Mutating a minibinder against YafY

The target was the putative DNA-binding transcriptional regulator YafY from Paenibacillaceae, possibly a single domain of it.

Target sequence: MGSIREAMLEGKKLRFTYHKRVAGSDGNRVTVRTVSPFGLAHDEQNGWLLVAFCDLREDIRHFRVSRISDLTVTDDTFQTPDNFNLQSYRPKDTRSIWVCALFNPEITDKVEEANNYYMETAESKEDGYHVTFRVRQPEELLSWILGWGADVVVTEPESFKNRVREEIEKMKERY

Starting minibinder: HNLSPAERRAQRAEAKRRLEKAIEDSNMSEEDRETLRQMIEQYDAFILYVDGKPLYVISLPPQ

Predicted starting complex, target first:
Amino acid sequence: MGSIREAMLEGKKLRFTYHKRVAGSDGNRVTVRTVSPFGLAHDEQNGWLLVAFCDLREDIRHFRVSRISDLTVTDDTFQTPDNFNLQSYRPKDTRSIWVCALFNPEITDKVEEANNYYMETAESKEDGYHVTFRVRQPEELLSWILGWGADVVVTEPESFKNRVREEIEKMKERY
Amino acid sequence: HNLSPAERRAQRAEAKRRLEKAIEDSNMSEEDRETLRQMIEQYDAFILYVDGKPLYVISLPPQ
Repeated sequence: MGSIREAMLEGKKLRFTYHKRVAGSDGNRVTVRTVSPFGLAHDEQNGWLLVAFCDLREDIRHFRVSRISDLTVTDDTFQTPDNFNLQSYRPKDTRSIWVCALFNPEITDKVEEANNYYMETAESKEDGYHVTFRVRQPEELLSWILGWGADVVVTEPESFKNRVREEIEKMKERY
Repeated sequence: HNLSPAERRAQRAEAKRRLEKAIEDSNMSEEDRETLRQMIEQYDAFILYVDGKPLYVISLPPQ
């Protein structure tokens, strides 16, 4: 953290080893990165993030500080682009995966009141309350879906339906 | 409408108070709260909402 703050104030690039959660297209989970640090951010799920222009990706990236090792401040300088402002910066919305679920009609009001952030459309039909969600990954919905117990079934995609089924089997084995 | 220097100072002070309140009321660890409190004294800081969740951003001071 201290070296990142120094590099930001001095306008110097950082070099570090980054430990990705998932291997890249070349199968490598560990990469060396050279970045221009624009800022730091904190969110509840990821903790500290480094917001920086990545020379390798030629784009602004968020790096989890907990996944950084061997960090050095380089002698290479950078300047924040004149037209860039972190206050107006927004991460790209990458929610491109659709999840469909059917809720029992008896709990429609409760599901509406919950107003899950990922909900896009909802429609009451004779067989229940049909809801469509837009997510980056279906795992974002798993715990919330499980919280409804038997009052919900995931209908699409089949892969997420199977993921829910797998978790239910694990839960069943513990009782 | 151009704000007087006194009015601009009042706006900045109010924004800082709101940020300090948000940090105090947050779900982050006390260690992280303290780190953010120290940073807001030296850096430009603000909150962005991404997917309805607060993101506490620390950036270079304005020139």

Every structure here, and every verdict on whether a mutation helped, hurt or preserved binding, came from computation rather than measurement.

1. The first variant gave the binder glutamate in place of Asp51, aspartate in place of both Pro54 and Tyr56, and methionine in place of Leu60. Asp51, in a loop, had formed a salt bridge with target Arg136, and Leu60 had rested on target Met8 and Leu9. In the binder's second strand, Pro54 had grazed target His42 and Asp43, while Tyr56 had lain against His42 and paired with its backbone. The variant ranked far lower, with no reliable pose. The new carboxylates may have been repelled by target Asp43, though no mutation was isolated.

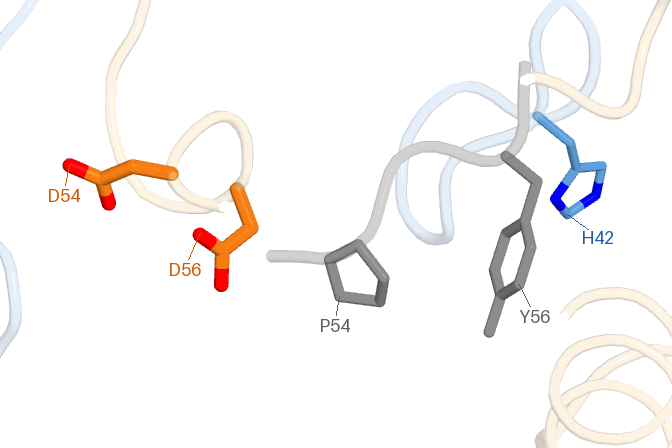
Aspartate in place of binder Tyr56 and Pro54, overlaid on the earlier pose near target His42, with old side chains gray, new ones orange and target residues blue. Here and below, any dashes link polar atoms that lie close in one sampled model; the description keeps to bonds found in a majority of the models.

2. Glutamine went in place of Leu48, a residue in the binder's first strand that had only brushed target Leu86, Gln87, Tyr89 and Arg90. Predicted affinity increased, and this variant became the current lead. Gln48 hydrogen-bonded to the backbone of target Leu86 and Tyr89 and lay against Pro91. Its amide probably satisfied exposed backbone groups in a way leucine could not. Elsewhere, binder Leu19 and Ala22 settled onto target Trp48, while binder Met28 and Asp32 left target His42.

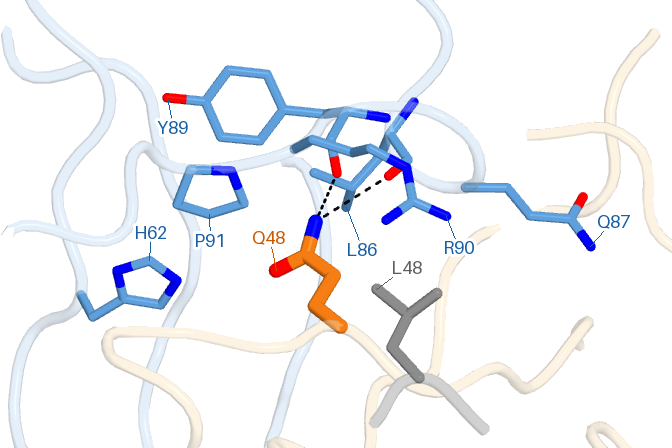
Glutamine in place of binder Leu48, with target Leu86, Tyr89 and Pro91.

3. Next the binder received tyrosine in place of both Ser26 and Leu36, glutamate in place of Gln38, and leucine in place of Tyr56. Ser26, in a loop, had hydrogen-bonded to target Trp48. In the second helix, Leu36 had touched target Met1 and Trp48, and Gln38 had hydrogen-bonded to target Arg5. Tyr56 had paired with the backbone of target His42. The combination underperformed the current lead in silico. Tyr36 additionally reached target Leu40, Glu38 formed a salt bridge with Arg5, and Leu56 kept the pairing. Tyr26 found no steady partner, so the lost serine bond was one possible cost.

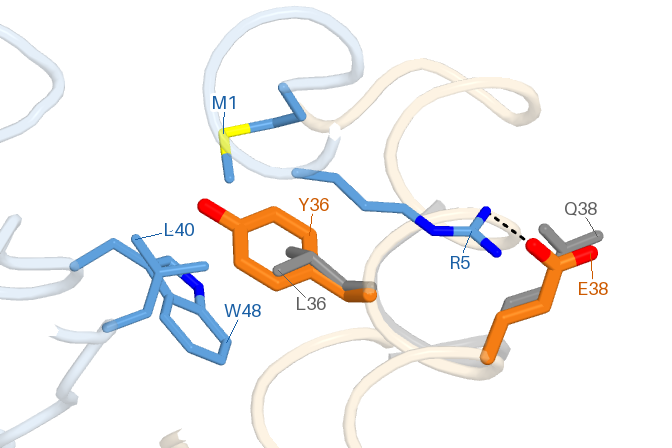
Tyrosine in place of binder Leu36 and glutamate in place of Gln38, with target Met1, Arg5, Leu40 and Trp48.

4. Proline was put in place of binder Leu55, which had leaned on target Ala41 and Asp43 from the second strand. This was predicted to impair binding severely. Pro55 hardly reached target His42 and Asp43, and binder Lys53 lost a hydrogen bond to target Gln45. Proline lacks a backbone NH and fits strands poorly, so it probably distorted this segment as well as removing packing.

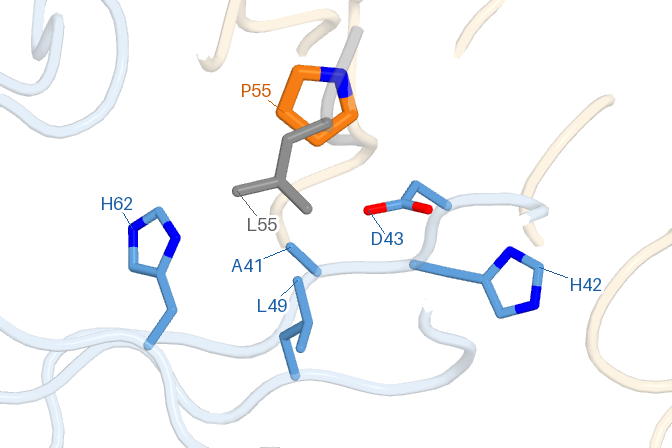
Proline in place of binder Leu55, with target Ala41, His42 and Asp43.

5. This variant carried valine in place of binder Ala22, aspartate in place of Gln42, and alanine in place of Val57. From the first helix, Ala22 had touched target His42 and Trp48. Gln42, in the second helix, had hydrogen-bonded to target Arg5, and Val57, in the second strand, had met target Ala41. Predicted affinity was essentially unchanged, and the current lead stayed. Val22 and Ala57 kept the same partners, and Asp42 formed a salt bridge with Arg5. Binder Leu60 gained a backbone bond to target Phe38 while Ser26 lost its bond to Trp48, so gains and losses may have cancelled.

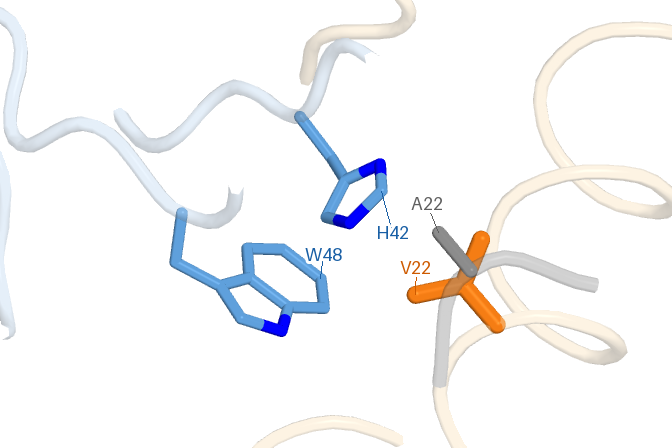
Valine in place of binder Ala22, with target His42 and Trp48.

6. Phenylalanine was tried in place of binder Leu36, the helical residue against target Met1 and Trp48. The variant ranked about level with the current lead and was not kept. Phe36 retained both partners and added target Leu40. There was apparently room for a ring, but filling it brought no net gain.

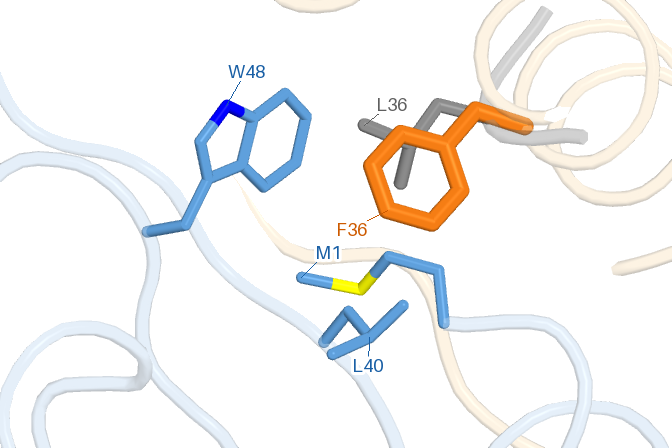
Phenylalanine in place of binder Leu36, with target Met1, Leu40 and Trp48.

7. The binder's strands took serine in place of Asp44, methionine in place of Gln48, tryptophan in place of Val50, and histidine in place of Pro54. Gln48 had bonded to the backbone of target Leu86 and Tyr89, while Asp44, Val50 and Pro54 had only skimmed target Gln87, Pro91 and Asp43, respectively. Predicted affinity fell sharply, and no dependable complex emerged. Loss of the amide or crowding by tryptophan could have contributed.

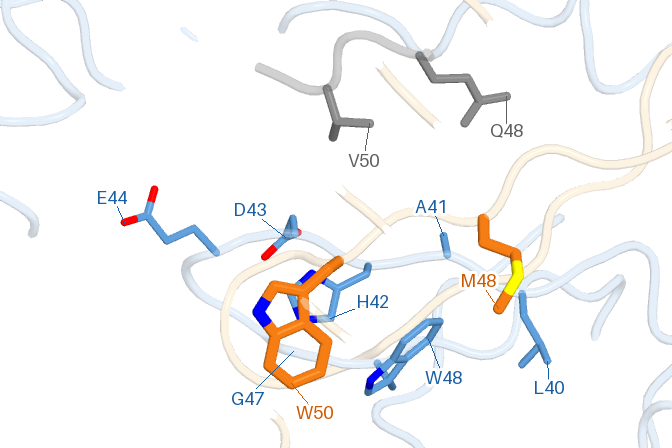
Methionine in place of binder Gln48 and tryptophan in place of Val50, overlaid on the earlier pose near target Leu40 to Glu44 and Trp48.

8. Phenylalanine in place of binder Ile40 was combined with isoleucine in place of Gln48 and glutamine in place of Tyr56. Ile40, in the second helix, had no lasting target contact, whereas Gln48 had bonded to the target's Leu86 and Tyr89 backbone and Tyr56 to that of His42. The variant ranked far lower and could not be placed with confidence. A larger residue at 40 might have disturbed the binder's own fold, but the other mutations were equally suspect.

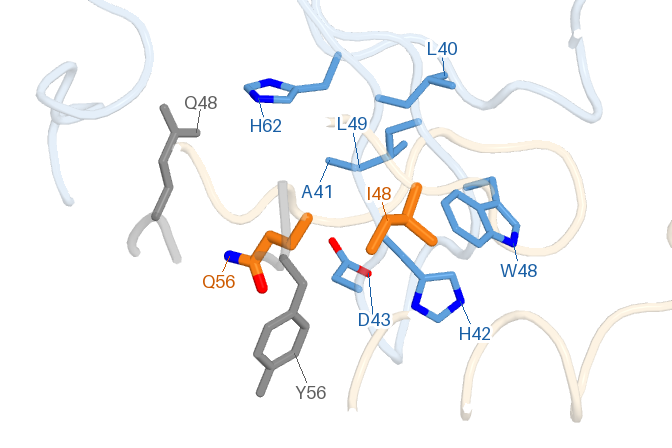
Glutamine in place of binder Tyr56 and isoleucine in place of Gln48, overlaid on the earlier pose near target Leu40 to Asp43 and His62.

9. Isoleucine in place of binder Gln48 and glutamine in place of Tyr56 appeared again, now with valine in place of Lys53 and isoleucine in place of Leu55. In the second strand, Lys53 had hydrogen-bonded to target Gln45 and touched Tyr117, and Leu55 had contacted target Ala41 and Asp43. This set underperformed heavily in silico, again without a trustworthy pose. The mutations shared with the previous variant were plausible causes, although neither was tested alone.

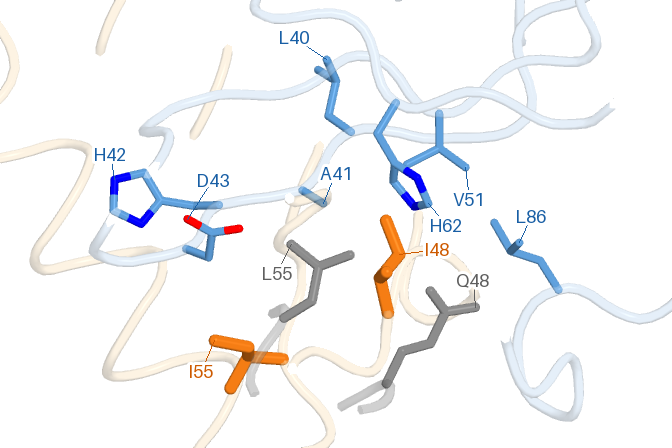
Isoleucine in place of binder Gln48 and Leu55, overlaid on the earlier pose near target Ala41, Asp43, His62 and Leu86.

10. Alanine alone went in place of binder Tyr56, the backbone partner of target His42. Binding was predicted to hold roughly steady, and the current lead was retained. Ala56 preserved the pairing, which suggested that the ring was dispensable and the main chain did the work. Meanwhile, binder Gln48 exchanged its bond to target Tyr89 for one to His62.

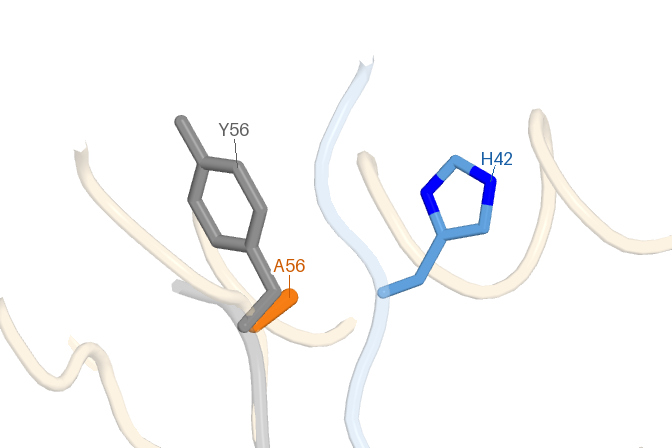
Alanine in place of binder Tyr56, with target His42.

11. Phenylalanine was placed in the first strand in place of binder Gln48, which had touched target Pro91 and bonded to the Leu86 and Tyr89 backbone. Predicted affinity decreased. Phe48 lay against target Arg90 and the pose shifted, taking binder Leu19 and Ala22 off target Trp48. The ring could not replace the hydrogen bonds, and its bulk may have displaced the binder.

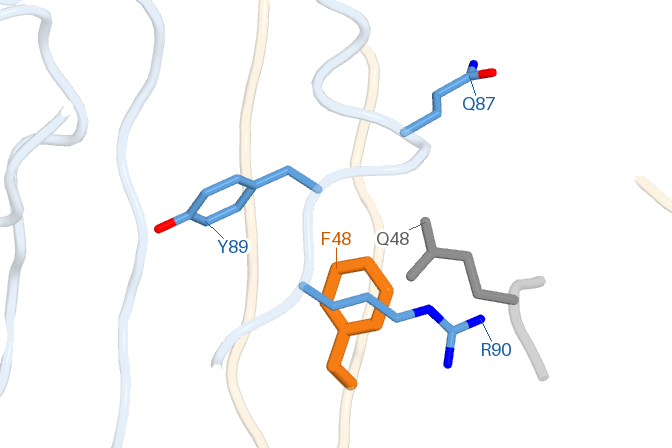
Phenylalanine in place of binder Gln48, with the old binder overlaid on the new pose near target Gln87, Tyr89 and Arg90.

12. The binder then received asparagine in place of His1, leucine in place of Glu20, isoleucine in place of Leu55, and alanine in place of Tyr56. Neither terminal His1 nor Glu20, in the first helix, had held a target contact. Leu55 had touched target Ala41 and Asp43, and Tyr56 had paired with His42. The variant outperformed the current lead in silico and replaced it. Asn1 and Leu20 stayed clear of the target, Ile55 touched Asp43, and Ala56 kept the pairing. As with alanine alone, binder Gln48 switched from target Tyr89 to His62. The contacts did not explain the gain, though isoleucine's preference for strands or leucine's for helices may have steadied the binder.

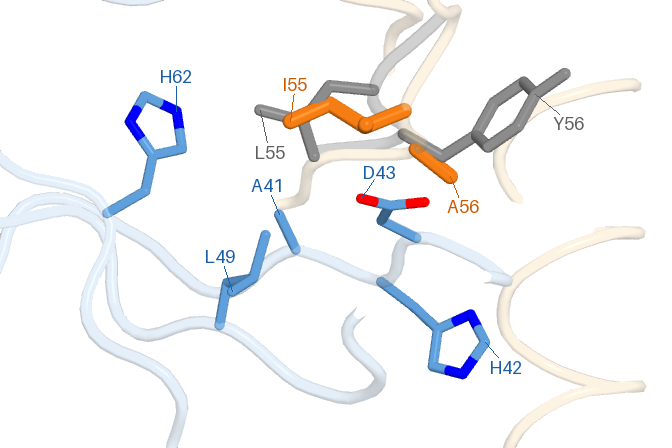
Isoleucine in place of binder Leu55 and alanine in place of Tyr56, with target Ala41, His42 and Asp43.

13. Leucine was restored in place of binder Gln48, which now hydrogen-bonded to target His62 and touched Pro91. The reversal was predicted to impair binding. Leu48 made only glancing contact with target Leu86, Gln87 and Tyr89, and binder Lys53 left target Tyr117. In this setting, leucine apparently offered too little packing to repay the lost hydrogen bond.

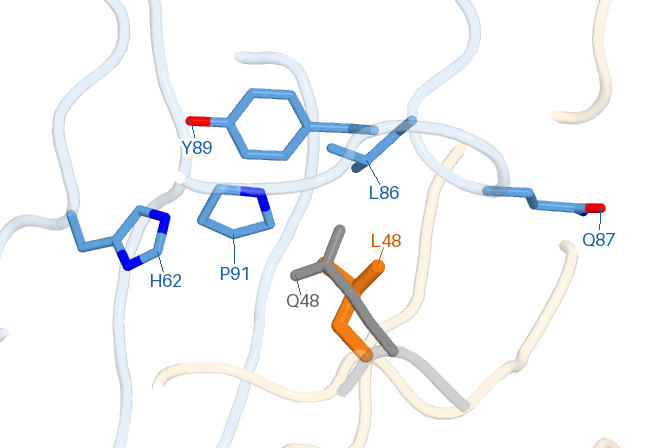
Leucine in place of binder Gln48, with target His62, Leu86, Gln87, Tyr89 and Pro91.

14. This variant had valine in place of binder Leu36, aspartate in place of Gln38, and glutamate in place of Ala56. Their respective target partners had been Met1 and Trp48, Arg5, and the His42 backbone. It ranked lower than the current lead. All those partners remained, with Asp38 now forming a salt bridge to Arg5, but binder Ala22 lost target Trp48. Valine and aspartate both favor helices less than the residues they replaced, which may have outweighed the charge pairing.

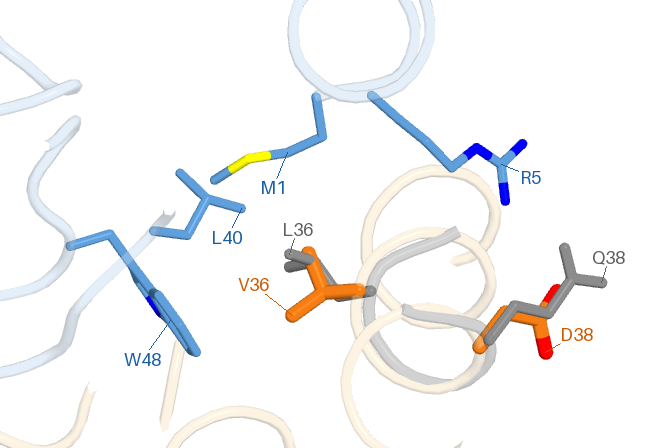
Valine in place of binder Leu36 and aspartate in place of Gln38, with target Met1, Arg5, Leu40 and Trp48.

15. Larger side chains entered the binder's strands: tryptophan in place of Phe46, phenylalanine in place of Ile58, and glutamate in place of Ser59. Phe46 had rested on target Leu86 and Gln87, Ile58 had packed and paired with target Leu40, and Ser59 had lightly touched target Met8, Phe38, Gly39 and Leu86. Predicted affinity decreased steeply. Trp46 and Phe58 kept their partners and Glu59 met Leu86, while binder Gln38 lost target Arg5 and Pro54 lost Tyr117. These changes hardly accounted for so large a drop, but crowding or a charge against Leu86 may have contributed.

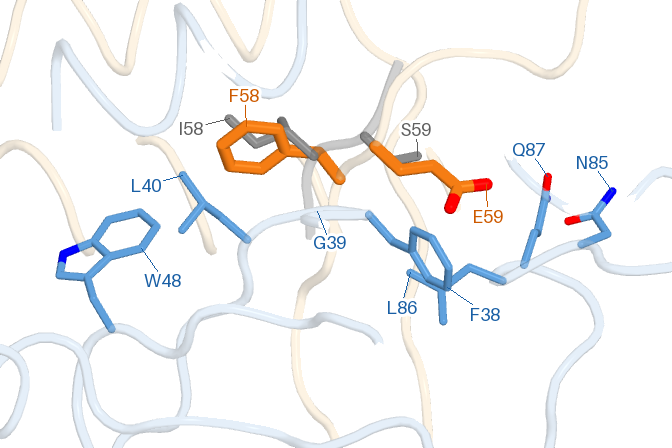
Phenylalanine in place of binder Ile58 and glutamate in place of Ser59, with target Phe38, Gly39, Leu40 and Leu86.

16. Asparagine in place of binder Gln11 was joined by leucine in place of both Tyr43 and Gln48. Gln11, in the first helix, had grazed target Gln87, and Tyr43, in a loop, had lain on target Met8. Gln48 had bonded to target His62 and touched Pro91. The combination was predicted to improve binding and became the current lead. Asn11 still grazed Gln87, Leu43 only skimmed Met8 and Leu9, and Leu48 now packed against Gln87. Binder Met39 gained target Met8 and Leu60 gained packing and a backbone bond with target Phe38, although binder Gln38 and Asp51 lost hydrogen bonds. Since Leu48 alone had ranked lower, the gain probably depended on its companions, perhaps because the smaller residue at 43 let its neighbors settle closer.

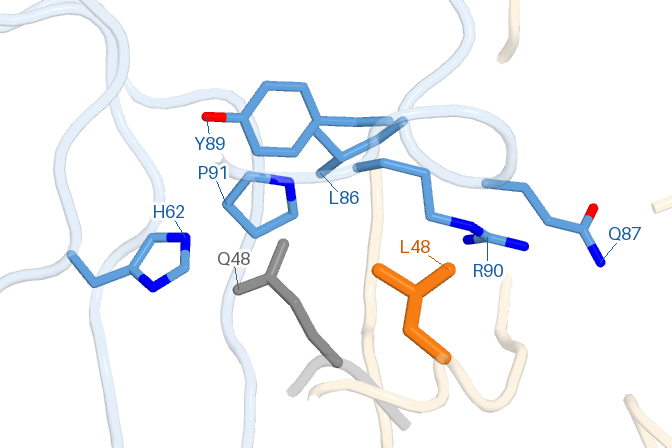
Leucine in place of binder Gln48, with target His62, Leu86, Gln87 and Pro91.

17. The binder was given phenylalanine in place of Met39, arginine in place of Ala56, and alanine in place of Val57. From the second helix, Met39 had nestled among target Arg5, Met8 and Leu40. Ala56 had paired with target His42, and Val57 had brushed Leu40 and Ala41. The variant ranked far lower and yielded no credible pose. A rigid ring may not have fitted where flexible methionine did, or arginine may have disturbed the strand pairing.

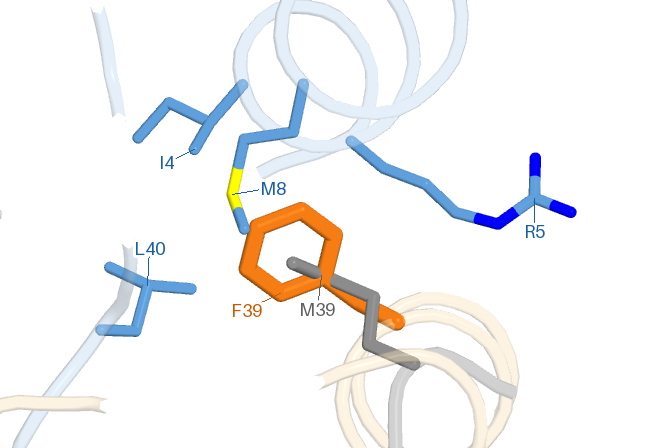
Phenylalanine in place of binder Met39, overlaid on the earlier pose near target Ile4, Arg5, Met8 and Leu40.

Variant 16 was the best overall, ranking far higher than the starting design with a confidently predicted interface. It carried Asn1, Asn11, Leu20, Leu43, Ile55 and Ala56, while position 48 had returned to its original leucine.

Final minibinder: NNLSPAERRANRAEAKRRLLKAIEDSNMSEEDRETLRQMIEQLDAFILYVDGKPIAVISLPPQ

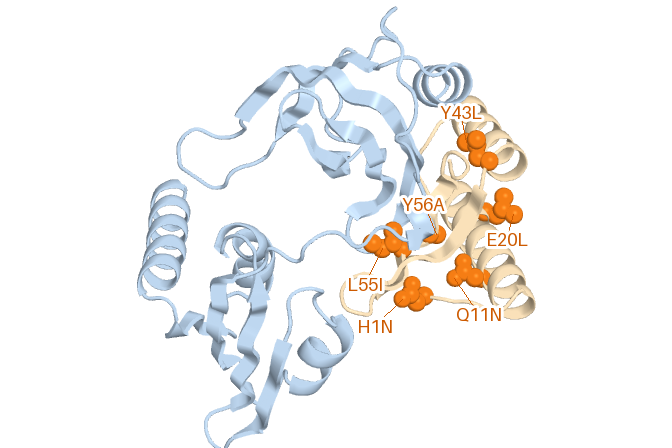
The final complex, with the target pale blue, the binder pale orange and side chains that differ from the start as orange spheres.

Taken together, the predictions favored a binder that paired its backbone with the target's strand, joining binder Ala56, Ile58 and Leu60 to target His42, Leu40 and Phe38. Alanine sufficed at binder position 56, and leucine or isoleucine suited 55. Nonpolar side chains carried much of the remaining interface. Binder Leu19, Ile23, Met28 and Leu36 surrounded target Trp48, Met39 lay by target Met8 and Leu40, Phe46 covered target Leu86, and Leu60 sat among target Met8, Phe38, Phe78 and Phe84. Hydrogen bonds ran from binder Ser26, Gln42 and Gln63 to target Trp48, Arg5 and Thr80, respectively. Binder position 48 depended on context, with glutamine preferred in single comparisons and leucine succeeding alongside Asn11 and Leu43.

The predictions argued against proline at binder position 55 and phenylalanine at 48. With less certainty, because the mutations came in groups, they also disfavored charged residues or glutamine at 56 and added bulk at 39, 46, 50 and 58. No variant that added a salt bridge to target Arg5 or a ring at binder position 36 raised predicted affinity.